Side-chain swaps in a minibinder designed against XisI

The target was the XisI protein of Cuspidothrix issatschenkoi, or possibly one domain of it. Its site combined helix, strand and loop residues, with acidic and polar groups alongside aromatic and aliphatic ones. All structures and binding outcomes described here were computed, and none came from an assay.

Target sequence: MDRIETYRNMIRNALKSYLDISYANANIRNRAAFDSESDQYLIISEGWAEKKHLHSCLIHIEIINGKVWIQCDNTEYGVANELMQSGIPKEDIVLGFHEPNVRQYTGFAVA

Starting minibinder, 78 residues: SKVEEMKEILEKLTALAKESFKNGQPDYQILNQFRYIYQDLEEDGDEDEAVKELKEYARDFLEELRRRIKELKEKANQ

Co-folded model of the target and the binder:
Amino acid sequence: MDRIETYRNMIRNALKSYLDISYANANIRNRAAFDSESDQYLIISEGWAEKKHLHSCLIHIEIINGKVWIQCDNTEYGVANELMQSGIPKEDIVLGFHEPNVRQYTGFAVA
Amino acid sequence: SKVEEMKEILEKLTALAKESFKNGQPDYQILNQFRYIYQDLEEDGDEDEAVKELKEYARDFLEELRRRIKELKEKANQ
């Protein structure tokens, strides 16, 4: 199995754990949208708190030029550490939610 | 210098985080931006007093963010 397909599996497995999260006092669910043709991996939180529609991106990961870009991470504990624990090298992870000039101060890849 | 640039970045993130708390909705993405800069800072060793002060500032603010998030979760459960 090539390295990128391994990364796809690691991303999918890490993100699936967020589908089991339930939100107290609200009818909110997390939903996955995984597309390996474009390498887009999203978890969307959607639902209702009384009369208010709640809709947001929890996690957005994409694979660009052989590296794993985290474009959005609204999780409490941070998904980058989970990806590293799954075996994705730190130098193959980019924290895309940082400004480009900040990325040099994280120990992750800058691009 | 690296320490001065990191301090400027962390102070900017602190200001953004305080703004998000005024709106009643903490932004976990700001927390995660802060977390990974802080984690890298902790891994460098900390013999320099300027670095030690920066680490302590960041640690104290991260704890404040986590405490505030816990309070918002408890309100949401009521």

The binder met the site mainly through its first two helices. Each variant was compared with the parent sequence, meaning the best design up to that point, which began as the starting minibinder.

Ile9Trp + Tyr36His changed both helices. Ile9, in helix 1, had rested on target Val102 and Tyr105, and Tyr36, in helix 2, on target Ala80, Leu95, Phe97 and Phe108. The variant was predicted to bind more weakly. Trp9 shifted to His98 and Val102, His36 kept only Leu95 and Phe108, and binder Gln39 lost its hydrogen bond to target Asn81. Poorer packing at either position could have been responsible.

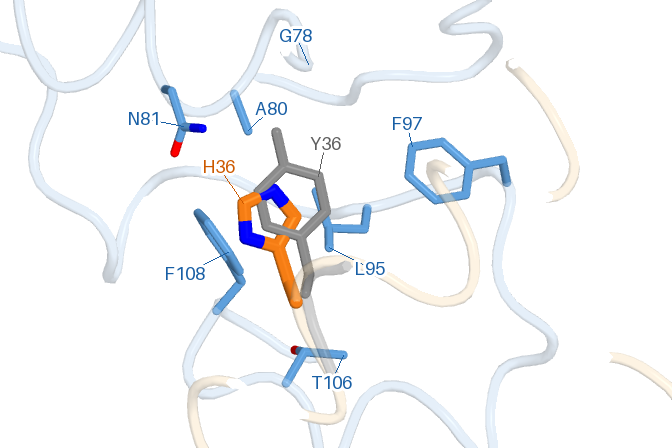
Tyr36His near target Ala80, Leu95, Phe97 and Phe108, with the old side chain gray, the new one orange and target residues blue. In every panel, a dashed line is a polar contact in that particular model; some don't hold up in repeat predictions, and the text doesn't count them.

Tyr36Glu + Glu43Ile replaced the same tyrosine and a helix 2 glutamate that formed a salt bridge with target Lys90. Predicted affinity fell sharply, and the binder could not be placed reliably. A charge against nonpolar residues and the loss of an ion pair were both plausible causes.

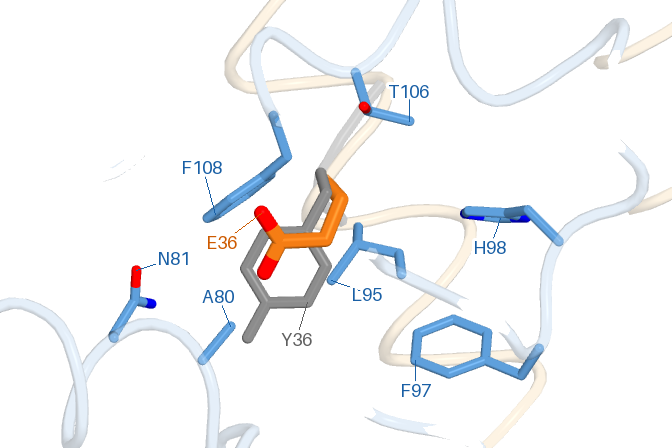
Tyr36Glu with target Ala80, Leu95, Phe97 and Phe108.

In Tyr28Ser + Glu43Trp, the partner of target Lys90 was exchanged along with a helix 2 ring that lay on the target loop of Asn74, Thr75 and Glu76. The pair was expected to hurt badly, and no dependable complex emerged. Serine offers little packing surface and tryptophan cannot form a salt bridge, so either may have contributed.

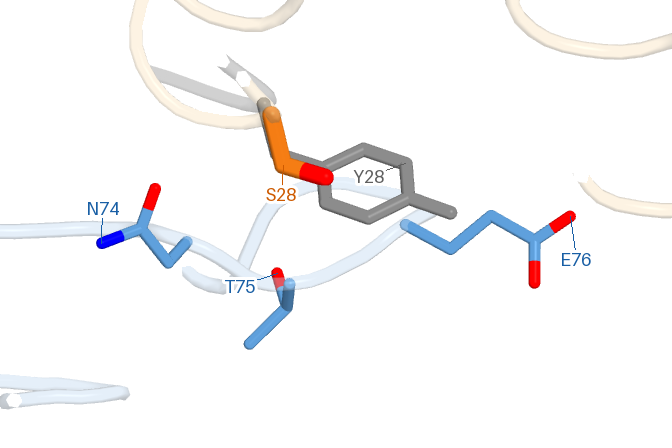
Tyr28Ser beside target Asn74, Thr75 and Glu76.

Glu5Leu + Ile37Thr altered a helix 1 residue that touched and hydrogen-bonded to target Tyr105, and a helix 2 residue lying against target Val102. Much weaker binding was predicted, with an uncertain binding position. Leucine could not supply the side-chain hydrogen bond, and threonine offered less nonpolar surface, but these effects were not separated.

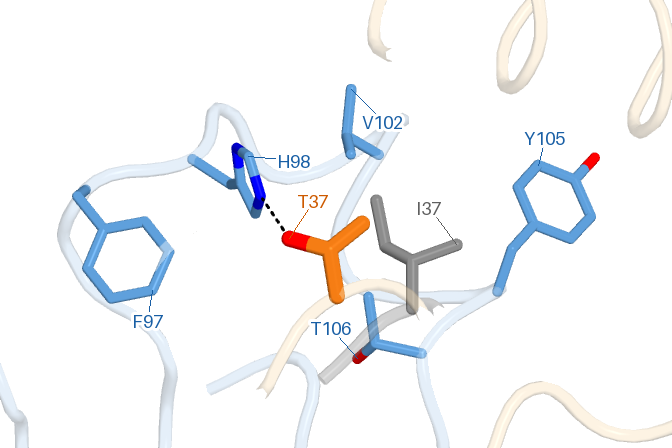
Ile37Thr near target Val102, Tyr105 and Thr106.

Met6Phe + Tyr36Ala replaced a helix 1 methionine that leaned on target Tyr105, plus the ring contacting target Leu95 and its neighbors. Predicted affinity dropped steeply. Without a trustworthy model of the complex, crowding at position 6 could not be distinguished from lost packing at 36.

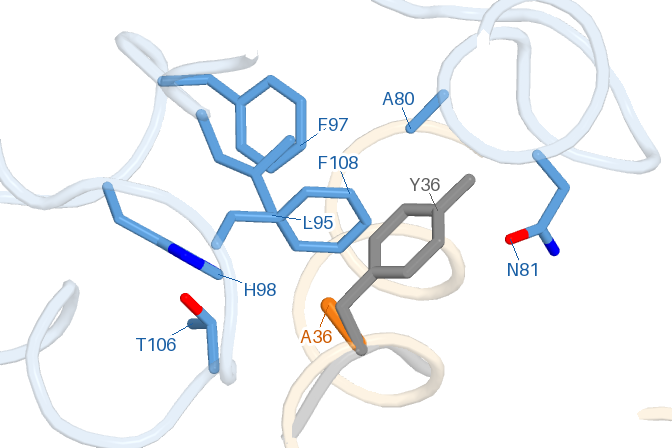
Tyr36Ala with target Ala80, Leu95, Phe97 and Phe108.

Gln29Glu acted on a helix 2 residue that hydrogen-bonded to the backbone of target Asp73, touched Phe97 and bonded to Asn74 through its own backbone. Predicted affinity was essentially unchanged, and the parent sequence stayed. Glu29 kept only the Asn74 bond, suggesting that the glutamine's other contacts added little.

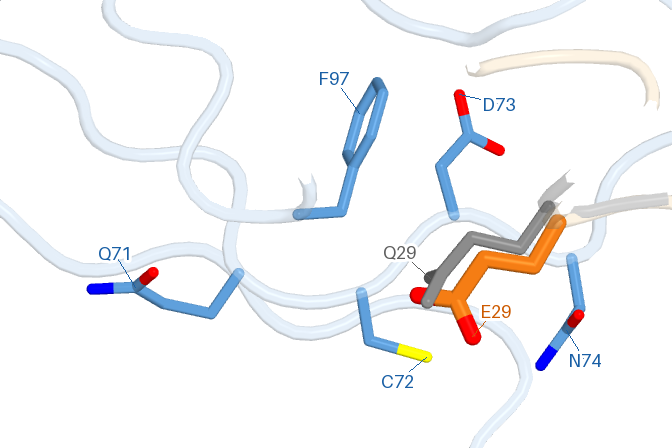
Gln29Glu near target Asp73, Asn74 and Phe97.

Met6Gly + Asn32Tyr changed the methionine on target Tyr105 and a helix 2 asparagine that hydrogen-bonded to target Asp73 and Thr75 and touched Phe97. This variant was predicted to bind far more weakly, and its placement was unresolved. Glycine may have loosened helix 1, or tyrosine may have been too large for the asparagine's polar niche.

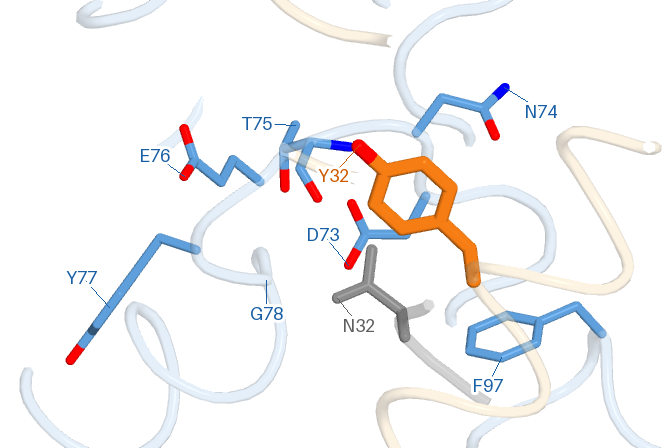
Asn32Tyr with target Asp73, Thr75 and Phe97.

Ile9Leu rearranged the branching of the side chain on target Val102 and Tyr105. The swap was expected to hurt. Leu9 reached only Val102, while binder Ile37 lost that residue and binder Gln29 lost its bond to target Asp73. Since the two isomers are equal in size, shape probably mattered here.

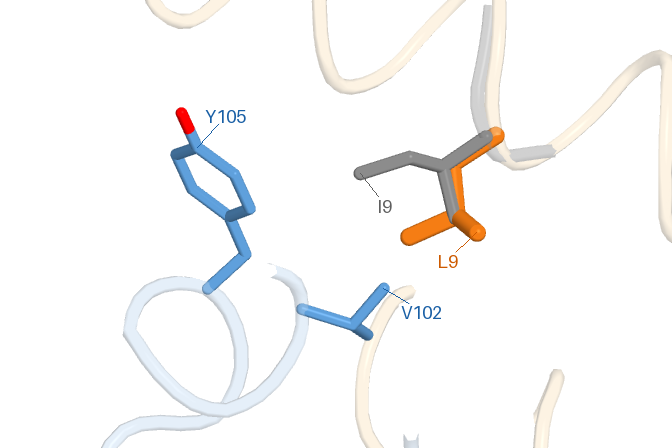
Ile9Leu beside target Val102 and Tyr105.

Asp40Asn neutralized a helix 2 residue that touched target Thr106. Predicted affinity rose, and the variant became the parent sequence. Asn40 kept that contact, added packing against Tyr105 and hydrogen-bonded to its backbone. An amide can donate a hydrogen bond to a backbone carbonyl, unlike a charged carboxylate, which likely explained the gain.

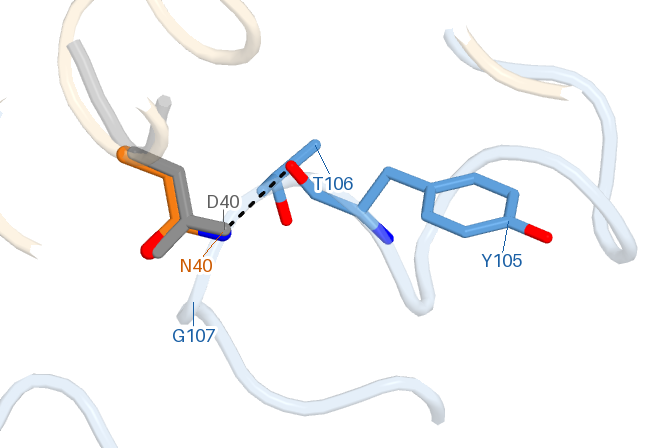
Asp40Asn near target Tyr105, Thr106 and Gly107.

Gln33Lys + Tyr36Gly lay within helix 2. Gln33 had rested on target Phe97 and His98, with its backbone bonded to His98, while Tyr36 covered its nonpolar patch and now also bonded to the backbone of target Ala80. Predicted binding barely moved, and the pair was not retained. Lys33 preserved the glutamine's contacts, whereas Gly36 only grazed the target. New contacts from binder Asn32, Ile37 and Asn40 may have compensated, so the ring was not indispensable in this setting.

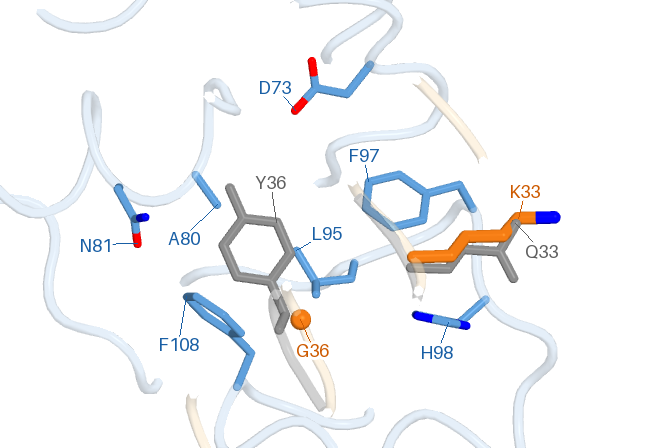
Tyr36Gly and Gln33Lys with target Ala80, Leu95, Phe97, His98 and Phe108.

Met6Leu + Tyr28Trp exchanged the residues lying on target Tyr105 and on the target's Asn74 to Glu76 loop. Tighter binding was predicted, and both swaps were carried forward. Each new side chain kept the old partners, and binder Gln33 gained a hydrogen bond to the backbone of target Phe97. A broader ring or a less flexible aliphatic side chain might have fitted better, but neither could be credited alone.

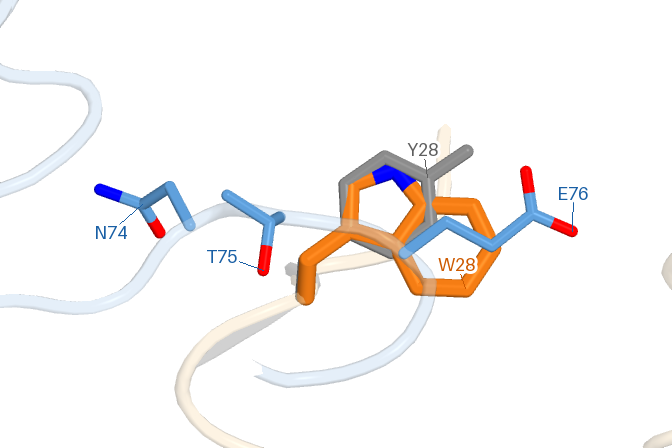
Tyr28Trp beside target Asn74, Thr75 and Glu76.

Ile37Thr was then made by itself, at the binder's contact with target Val102. Predicted affinity fell by a large margin. Thr37 only brushed target His98, Tyr105 and Thr106, and binder residues 29, 32 and 33 each lost a hydrogen bond. The isoleucine's nonpolar bulk apparently helped seat helix 2, and its loss may also have explained the earlier result with Glu5Leu.

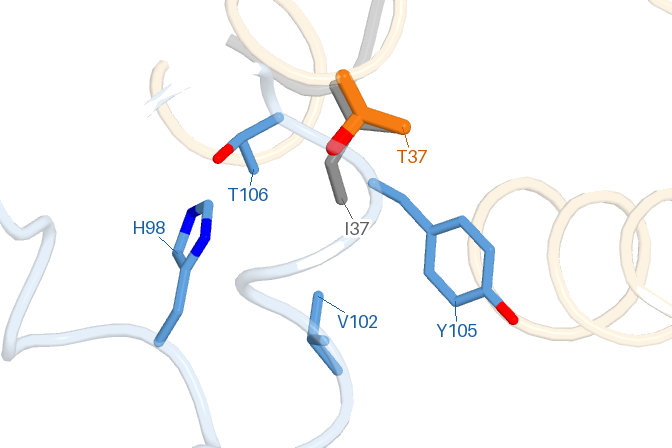
Ile37Thr with target His98, Val102, Tyr105 and Thr106.

Trp28Tyr + Asn40Asp restored two starting residues, replacing the indole on the target's Asn74 to Glu76 loop and the amide bonded to target Tyr105. The variant was predicted to bind more weakly. Tyr28 touched the same loop, but Asp40 lacked the Tyr105 bond, and binder Gln33 lost its bond to target Phe97. This agreed with the earlier benefit of Asn40 but left the tryptophan's share unknown.

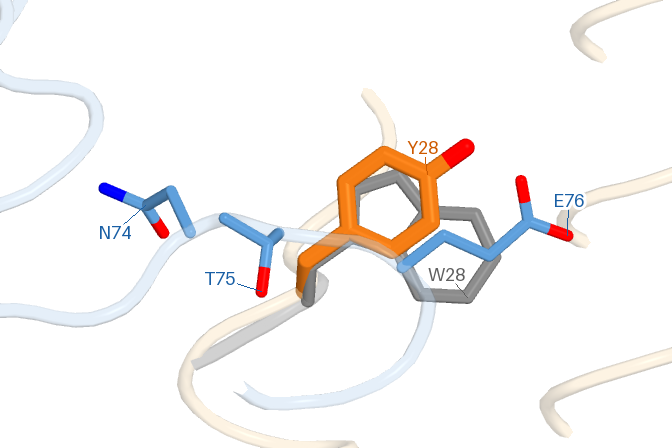
Trp28Tyr near target Asn74, Thr75 and Glu76.

Asn32Val replaced the amide that bonded to the backbones of target Asp73 and Thr75 and touched Phe97. The change was expected to hurt. Val32 lay against Asp73 and Phe97 without either bond, and binder Gln29 and Gln33 also lost hydrogen bonds. Added packing seemingly could not make up for the polar contacts.

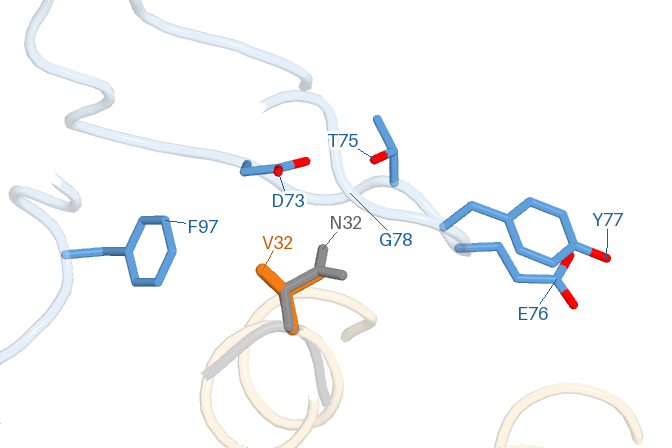
Asn32Val with target Asp73, Thr75 and Phe97.

Gln33Thr shortened the residue that packed against, and hydrogen-bonded to, target Phe97 and His98. This variant was predicted to bind more tightly and became the parent sequence. Thr33 touched His98 and bonded to it through its side chain. Binder Lys2 and Glu5 gained contacts with target Asn101, Gln104 and Tyr105, although Gln29 and Asn32 lost some of theirs. The shorter side chain may have let helix 1 settle closer.

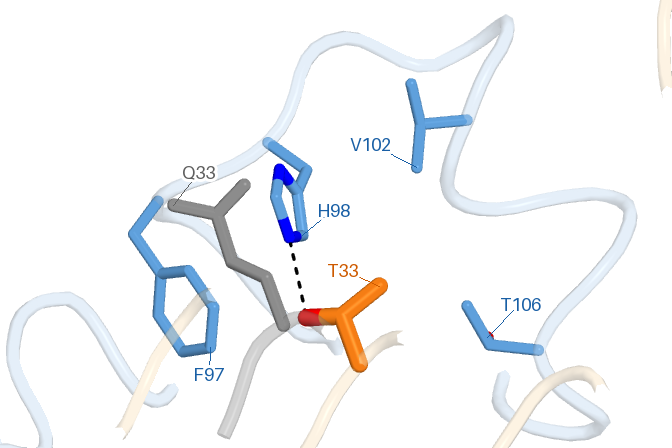
Gln33Thr near target Phe97, His98 and Val102.

Ile9Val trimmed a carbon from the residue on target Val102 and Tyr105. Predicted affinity held roughly steady, and isoleucine was kept. Val9 retained both partners, though binder Glu5 lost its contacts with target Asn101 and Gln104. Valine branches at the beta carbon, as isoleucine does, perhaps explaining why it kept the Tyr105 contact that leucine and tryptophan had lost.

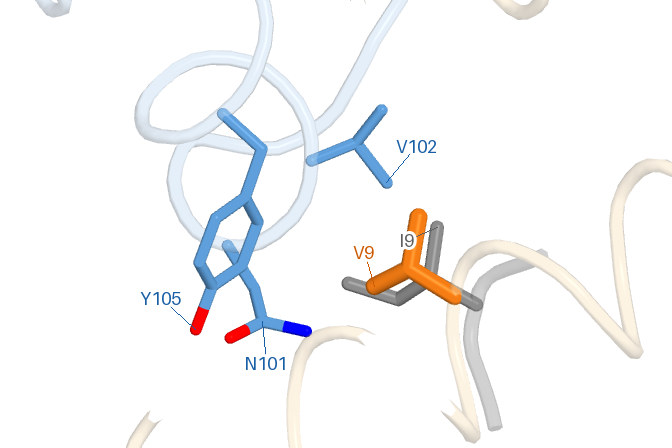
Ile9Val beside target Asn101, Val102 and Tyr105.

Tyr36Trp enlarged the ring that now lay on target Ala80, Leu95, Thr106 and Phe108. The swap was expected neither to help nor to hurt, and was not kept. Trp36 left Thr106, reached Gly78 and Asn81, and hydrogen-bonded to Asn81. The contacts did not explain why this brought no gain.

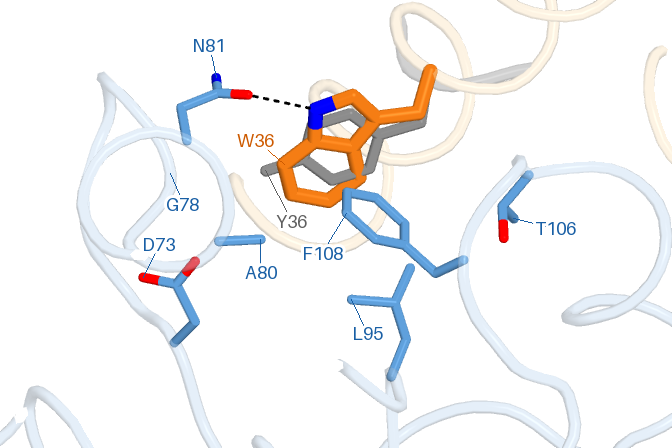
Tyr36Trp with target Gly78, Ala80, Asn81, Leu95 and Phe108.

The best design overall carried Met6Leu + Tyr28Trp + Gln33Thr + Asp40Asn. It was predicted to bind far more tightly than the starting minibinder, and its interface was modelled with confidence.

Final sequence: SKVEELKEILEKLTALAKESFKNGQPDWQILNTFRYIYQNLEEDGDEDEAVKELKEYARDFLEELRRRIKELKEKANQ

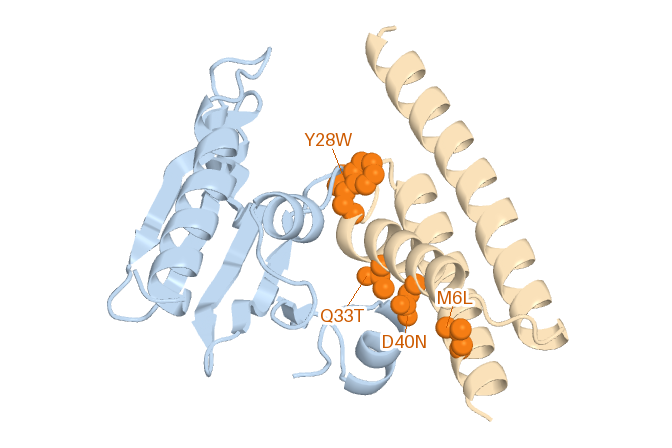
The final complex, with the target pale blue, the binder pale orange and side chains that differ from the start as orange spheres.

Overall, the predictions favored an interface carried by helix 2, with helix 1 resting on target Tyr105. The clearest preferences were for isoleucine at binder position 37, an asparagine at 32 bonding to the target backbone around Thr75, a small hydroxyl side chain at 33 for target His98, and a neutral amide at 40 for the target's Tyr105 backbone. Position 9 suited a beta-branched nonpolar residue. Leu6 and Trp28 were favored as a pair, while positions 29 and 36 tolerated some change.

The predictions argued against threonine at 37, valine at 32, leucine at 9 and aspartate at 40. They also suggested caution over removing the Glu43 salt bridge to target Lys90, and over histidine, glutamate or alanine at 36, although those swaps were examined only in pairs.